Q: The target is FMN reductase (NADH) NtaB from Vibrionaceae: MSKDYKNALSCFATGVAVITTRHNNVDYGLTCSSFNSVSINPALVLWSLNHGSSTKAPIVESNGYTVSILAADQADLAMKFCLGDHEQRFEGVPVVRAPSGRAIIEGAIAWFDCELHESIPAGDHDIMLGHVQKYASKTGEGLVFERSRFGVVQHLVTS

The starting minibinder is: SNIDLSEDFFEMTEEEIAEYFKEEGFSEKEVKNVLRLYRDYFDSPLIPGLEEEQFIEEIKKHGISKKVIDFFKKNGIIDLFLGN

Here is the predicted structure of the unmutated complex.
Amino acid sequence: MSKDYKNALSCFATGVAVITTRHNNVDYGLTCSSFNSVSINPALVLWSLNHGSSTKAPIVESNGYTVSILAADQADLAMKFCLGDHEQRFEGVPVVRAPSGRAIIEGAIAWFDCELHESIPAGDHDIMLGHVQKYASKTGEGLVFERSRFGVVQHLVTS
Amino acid sequence: SNIDLSEDFFEMTEEEIAEYFKEEGFSEKEVKNVLRLYRDYFDSPLIPGLEEEQFIEEIKKHGISKKVIDFFKKNGIIDLFLGN
């Protein structure tokens, strides 16, 4: 894959999410920038999971995951869920529990508690479709990732 | 067959990586840390989006030694993590 292709992809600013699941009383989590909406009725969301990910089996076995949309001041936490064993990722990270029992990252500006609707192979990733069971949001600024940098939203003043 | 780490690293099994790095003179602890980072690649879409300096700083925080980093650079593995 060329660096030019990856640079082009990075021009698309995204939010940053931590995907969590819980299986046999163990929390698993990873950072993702591929979260998006799919459908309102039924309420479906998606994100992409690398085929080699150790989190796929726990998601499938527990039949779901929870999405935490990170706040603007949570860039260090976004990096924390990119590296290390799953136990290490959660060290010192305050969480609250979704109705499913899965972790929600405390401070997140929104969360979605999902049942796994479908896992669709697509090249080197699976598209992980989730059926949203419960969700919430709060006032706050979201974390953005764009052109290999973390950022925040600055709303246009004239609109 | 000959192993080209700059192309093959992510196609090797954990057992093959462990054996290769032990033969190259890395400690048991260094090998465990290499394997952890190997697994992290598959769990983190943000790693390919990092600049090299950012990536190296992050993996140092997670216990990757200078010896391992130098070996990764020499063998093109840093570029594999970054998708370059």

A: All structures and outcomes here are model predictions, untested by experiment.

Q: How does the binder with leucine in place of Ser44 and serine in place of Gln54 fare?

A: Reduced binding is predicted. Ser44 rests against the target's Cys82, and Gln54 grazes its Ser148. The mutant cannot be placed confidently, and neither edit can be singled out.

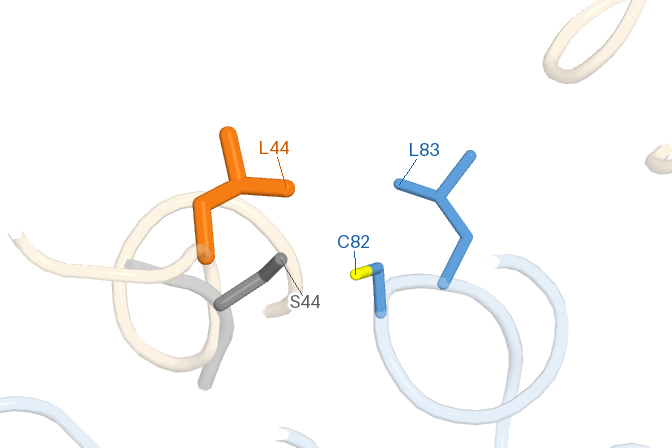
Leucine in place of Ser44 near Cys82 and Leu83, with the old side chain gray, the new one orange and target residues blue. Here and below, any dashes link polar atoms that lie close in one sampled model; the text follows the consensus of the predictions, so the two can differ.

Q: Do isoleucine in place of Leu37 and glutamate in place of Leu50 increase binding, decrease it or leave it unchanged?

A: Predicted binding decreases sharply. Leu37 only brushes the target's Leu83, while loop residue Leu50 lies against its Met79. No reliable pose emerges, perhaps because a charge suits that greasy contact poorly.

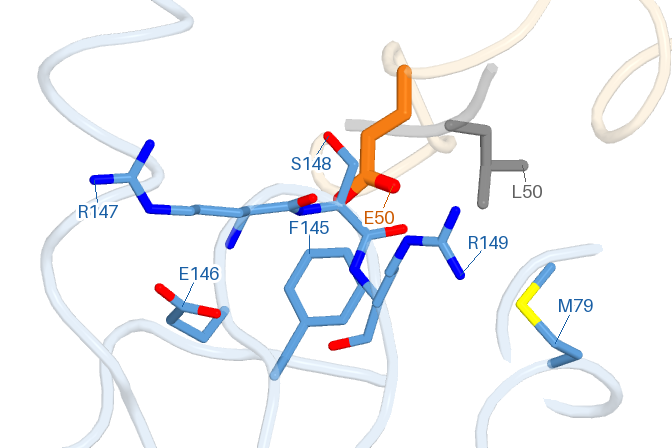
Glutamate in place of Leu50, overlaid on the earlier pose, near target Met79, Phe145 and Ser148.

Q: Is the mutant with glutamate in place of Phe42 and alanine in place of Gly49 affinity-enhancing, affinity-reducing or neutral?

A: Affinity-reducing, by prediction. Phe42 meets the target's Asn50 and Gly52, and the Gly49 backbone hydrogen-bonds to its Ser148. The new pose is uncertain; losing the ring or stiffening the loop could be responsible.

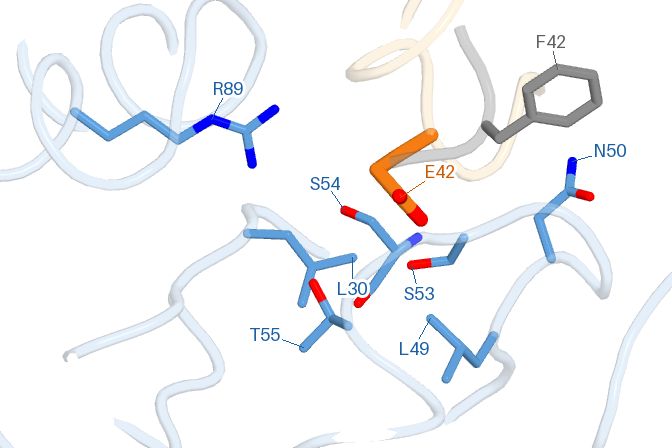
Glutamate in place of Phe42, overlaid on the earlier pose, near target Asn50 and Ser53.

Q: What follows from phenylalanine in place of Asp40 and aspartate in place of Gly83?

A: Binding is expected to weaken. Asp40 forms a salt bridge with the target's Arg89 and a hydrogen bond to its Gly84 backbone; Gly83 skims its Met1 and Lys6. Phenylalanine's ring can make neither bond, which may explain the unresolved pose, though either edit could contribute.

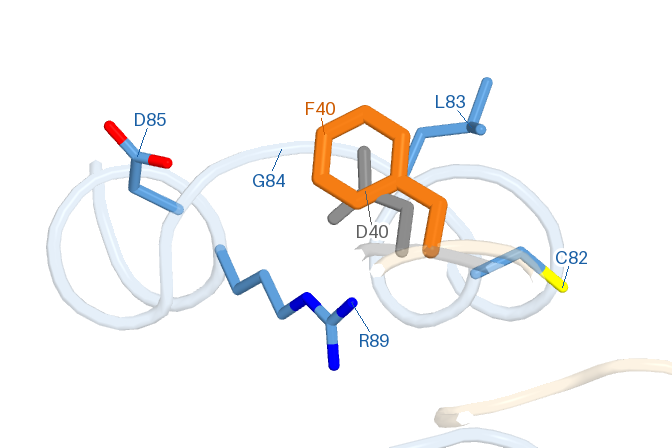
Phenylalanine in place of Asp40, near target Leu83, Gly84 and Arg89.

Q: Which way does glutamine in place of Arg36 move binding?

A: Predicted binding increases, making this the best design so far. Both side chains reach from helix 2 to the target's Gly84 and Asp85, so the contacts leave the gain unexplained.

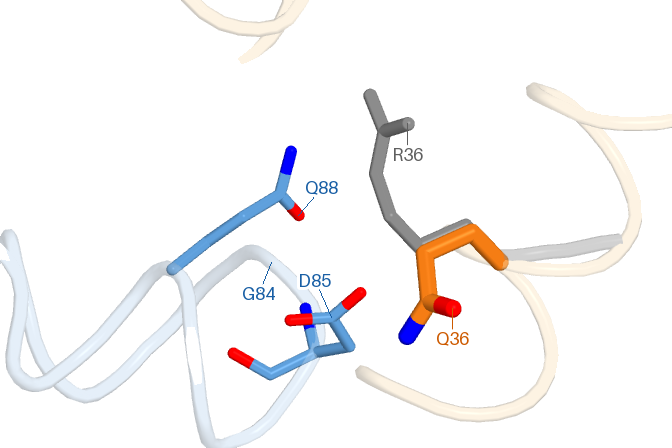
Glutamine in place of Arg36, near target Gly84, Asp85 and Gln88.

Q: With Gln36 kept, how would you classify tyrosine in place of Phe42 plus valine in place of Gly49?

A: Strongly affinity-reducing in the model, with no dependable pose. Tyrosine retains a ring for the target's Asn50 and Gly52, so branched valine may be distorting the backbone that bonds to its Ser148. The added hydroxyl could also be at fault.

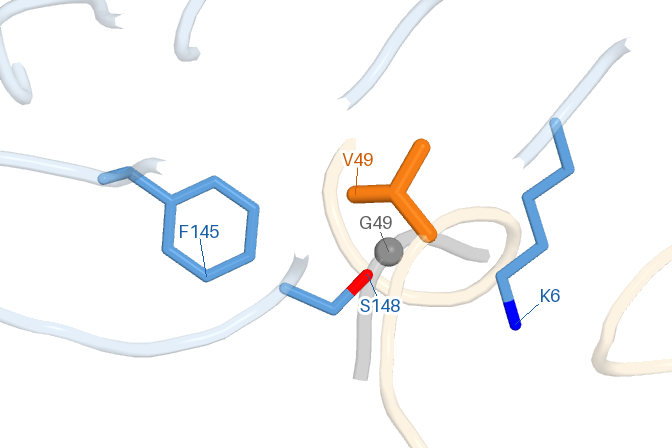
Valine in place of Gly49, near target Lys6, Phe145 and Ser148.

Q: What is the consequence of isoleucine in place of Asp43 and lysine in place of Glu51?

A: Greatly reduced binding is predicted. Asp43 hydrogen-bonds to the target's Ser53, Ser54 and Thr55, while Glu51 leans on its Ser148. The mutant has no trustworthy placement. Isoleucine's side chain cannot sustain that polar network, though the charge reversal may matter too.

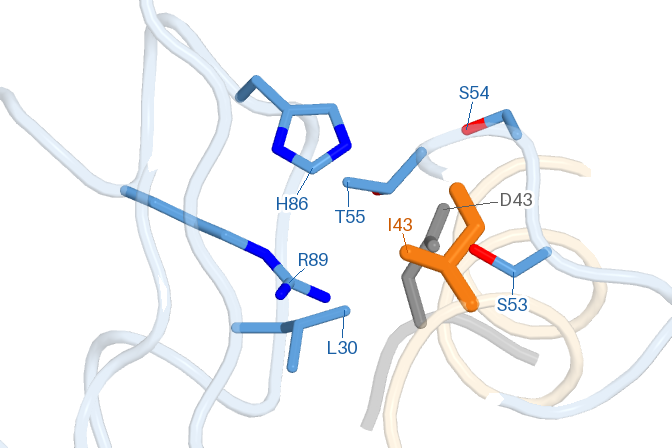
Isoleucine in place of Asp43, overlaid on the earlier pose, near target Ser53, Ser54 and Thr55.

Q: How does binding respond to isoleucine in place of Leu37 and glycine in place of Leu82?

A: It decreases steeply in the prediction, and the pose becomes uncertain. Leu37 hardly reaches the target's Leu83, and Leu82 bonds to its Lys6 through the backbone. Glycine might loosen helix 5, but Ile37 is common to both of its unfavorable mutants.

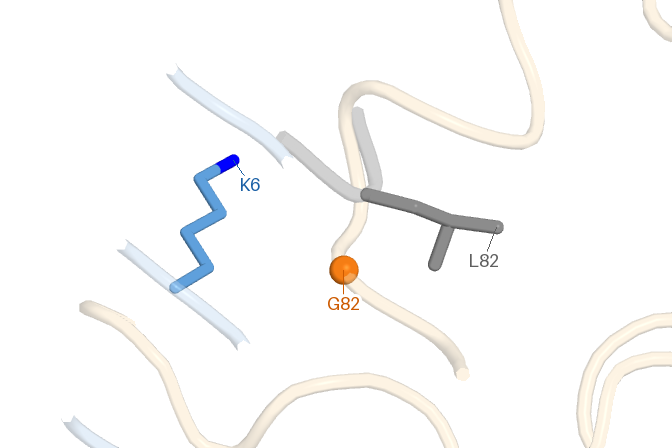
Glycine in place of Leu82, near target Lys6.

Q: Where does methionine in place of Leu37 fall?

A: It is predicted to be affinity-reducing. Methionine gives up the faint touch on the target's Leu83. The binder's Asp43 gains contact with target Leu30 but loses hydrogen bonds to Ser54 and Arg89, and its Asp40 no longer rests on target Gly84. Leu37 may therefore help position these neighbors.

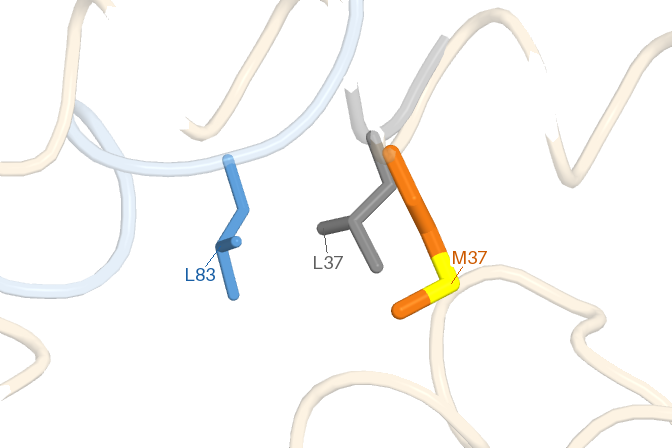
Methionine in place of Leu37, near target Leu83.

Q: What happens with glutamate in place of Phe42 and histidine in place of Leu50?

A: Modelled binding is much reduced, with no convincing pose. Two hydrophobic side chains turn polar, one facing the target's Asn50 and Gly52, the other its Met79. Either loss could matter.

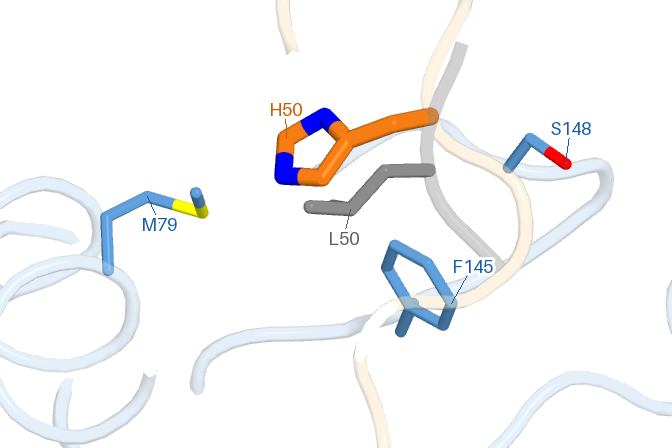
Histidine in place of Leu50, overlaid on the earlier pose, near target Met79, Phe145 and Ser148.

Q: Does glutamine in place of Leu50 raise binding, lower it or leave it alone?

A: Predicted binding falls sharply, and the mutant cannot be positioned reliably. This single edit suggests that the target's Met79 needs a hydrophobic partner, consistent with the glutamate and histidine mutants.

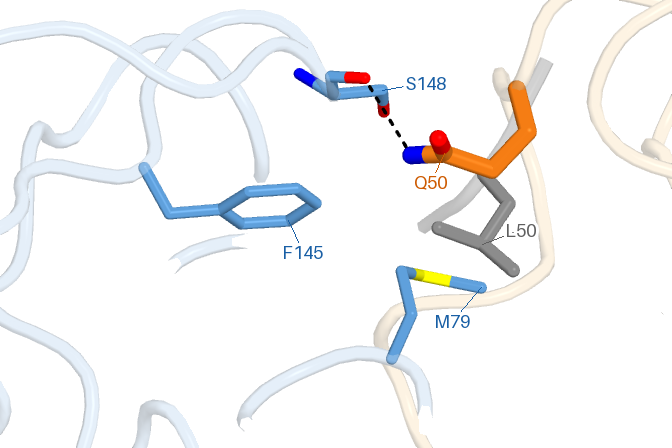
Glutamine in place of Leu50, near target Met79, Phe145 and Ser148.

Q: How would you classify threonine in place of Asp43?

A: Strongly affinity-reducing, according to the model, which finds no secure pose. A hydroxyl apparently cannot replace the carboxylate beside the target's Ser53, Ser54 and Thr55. Like isoleucine, threonine is also uncharged and branches near the backbone.

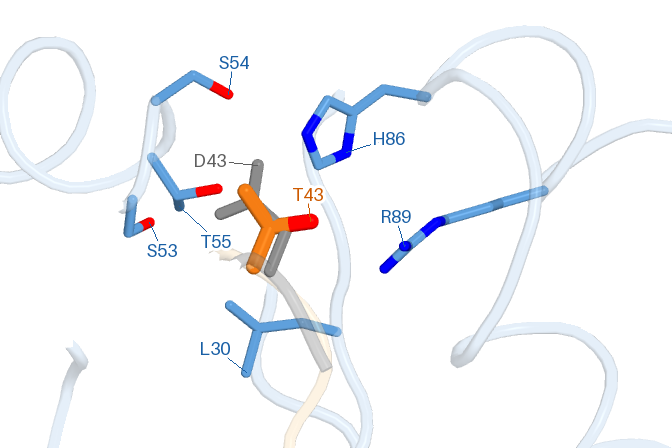
Threonine in place of Asp43, overlaid on the earlier pose, near target Ser53, Ser54 and Thr55.

Q: What comes of leucine in place of Ser44 and aspartate in place of Pro45?

A: Binding is predicted to be essentially unaltered, so neither edit is kept. Leu44 trades a hydrogen bond to the target's Cys82 for contact with its Leu83. Asp45 keeps proline's contact with target Cys32, leaves Leu30 and Thr31, and bonds to Ser33. The binder's Asp43 loses its bonds to target Ser54 but gains a salt bridge with Arg89. These exchanges may cancel.

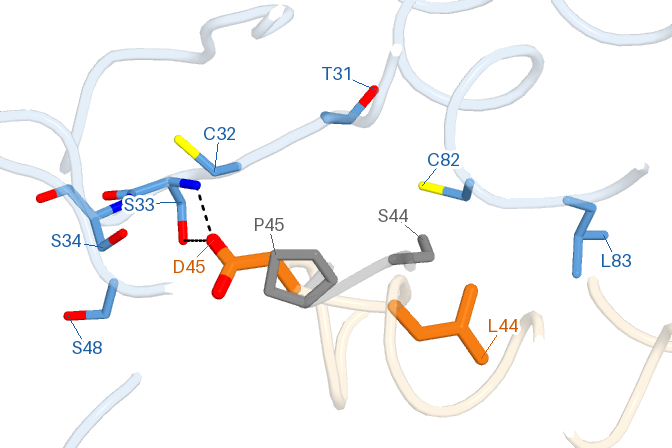
Leucine in place of Ser44 and aspartate in place of Pro45, near target Cys32, Ser33, Cys82 and Leu83.

Q: How do isoleucine in place of Gln54 and leucine in place of Gly83 affect binding?

A: Predicted binding decreases. Gln54 brushes the target's Met79, Ser148 and Phe150; isoleucine brushes only Ser148. Leu83 on the binder settles against target Lys3 and Lys6, which glycine merely skims. The contacts do not clearly account for the decline.

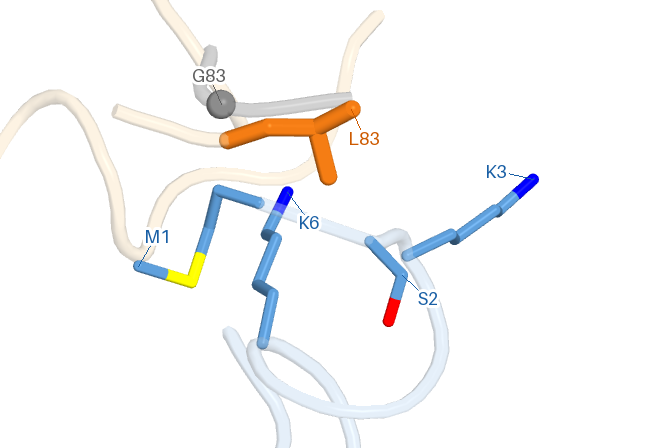
Leucine in place of Gly83, near target Met1, Ser2, Lys3 and Lys6.

Q: In which class is the mutant with aspartate in place of Pro45 and phenylalanine in place of His62?

A: It is predicted to be strongly affinity-enhancing, and becomes the best design so far. Asp45 still touches the target's Cys32 and now bonds backbone to backbone with its Thr31, plausibly using the amide hydrogen that proline lacks. Phe62 extends histidine's contact with target Leu83 to Gly84 and Gln88. The binder's Leu50 also reaches target Phe145, although Ser44 loses its hydrogen bond and Asp40 some packing. Neither edit can take sole credit.

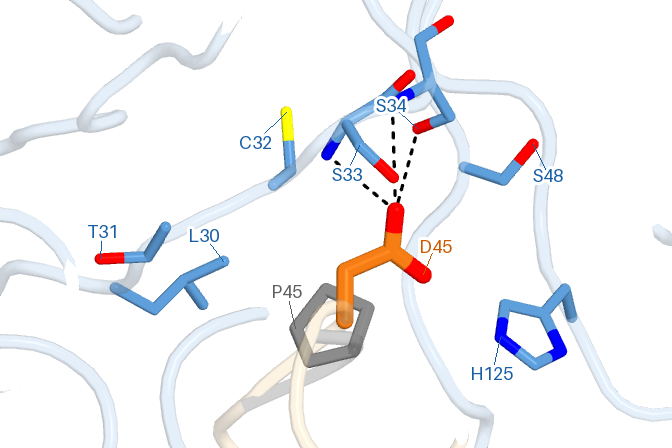
Aspartate in place of Pro45, near target Thr31, Cys32, Ser33 and Ser34.

Q: With both kept, what results from glutamine in place of Asn33 and glutamate in place of Pro48?

A: Enhanced binding is predicted, and both edits carry forward. Neither residue at position 33 makes lasting contact. Pro48 grazes the target's Lys6, whereas Glu48 hydrogen-bonds to it through the backbone. That bond may help, but the edits are not separated.

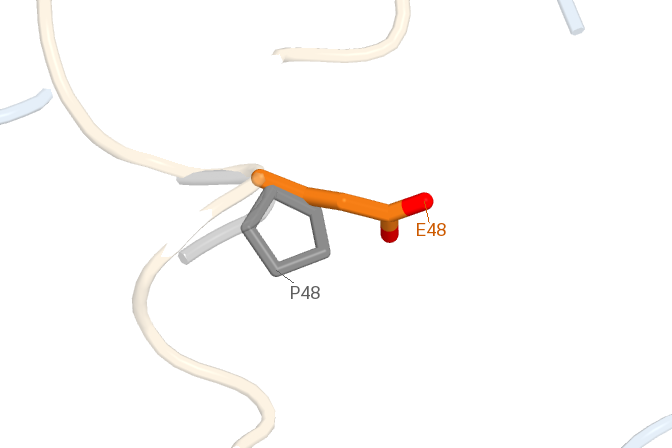
Glutamate in place of Pro48, with no target residue close enough to be drawn.

Q: Which design is best overall?

A: This last mutant, with Gln33, Gln36, Asp45, Glu48 and Phe62, is predicted to bind far better than the start, through a confidently modelled interface: SNIDLSEDFFEMTEEEIAEYFKEEGFSEKEVKQVLQLYRDYFDSDLIEGLEEEQFIEEIKKFGISKKVIDFFKKNGIIDLFLGN

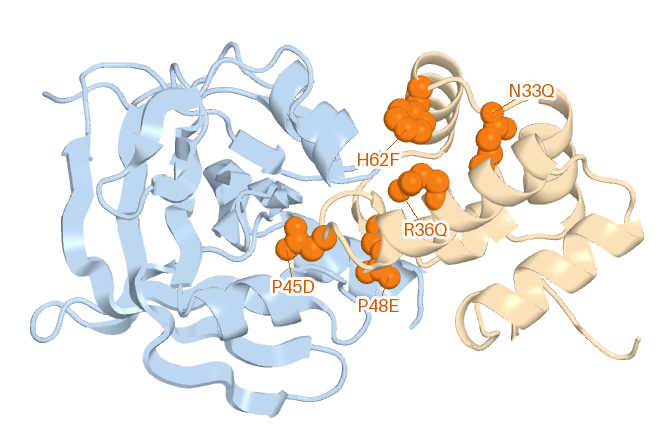
The final complex, with the target pale blue, the binder pale orange and changed side chains as orange spheres.

Q: What does this target want from a binder?

A: The predictions favor aspartate at binder position 43 for the target's Ser53, Ser54 and Thr55, and leucine at 50 for its Met79 and Phe145. Single edits support both, as well as Leu37 and Gln36.

Less directly, they favor acidic Asp40 facing target Arg89, aromatic Phe42 against Asn50 and Gly52, and hydrophobic Phe62 over Leu83. The binder's Leu46, never varied, sits against target Thr31, Cys82, Phe145 and Phe150. Backbone hydrogen bonds from the binder's Asp45, Glu48 and Gly49 reach target Thr31, Lys6 and Ser148 respectively.

The predictions discourage polar residues at binder position 50, threonine or isoleucine at 43, and replacing Leu37. On evidence from paired edits only, they also discourage restoring proline at 45 or 48 and enlarging Gly49.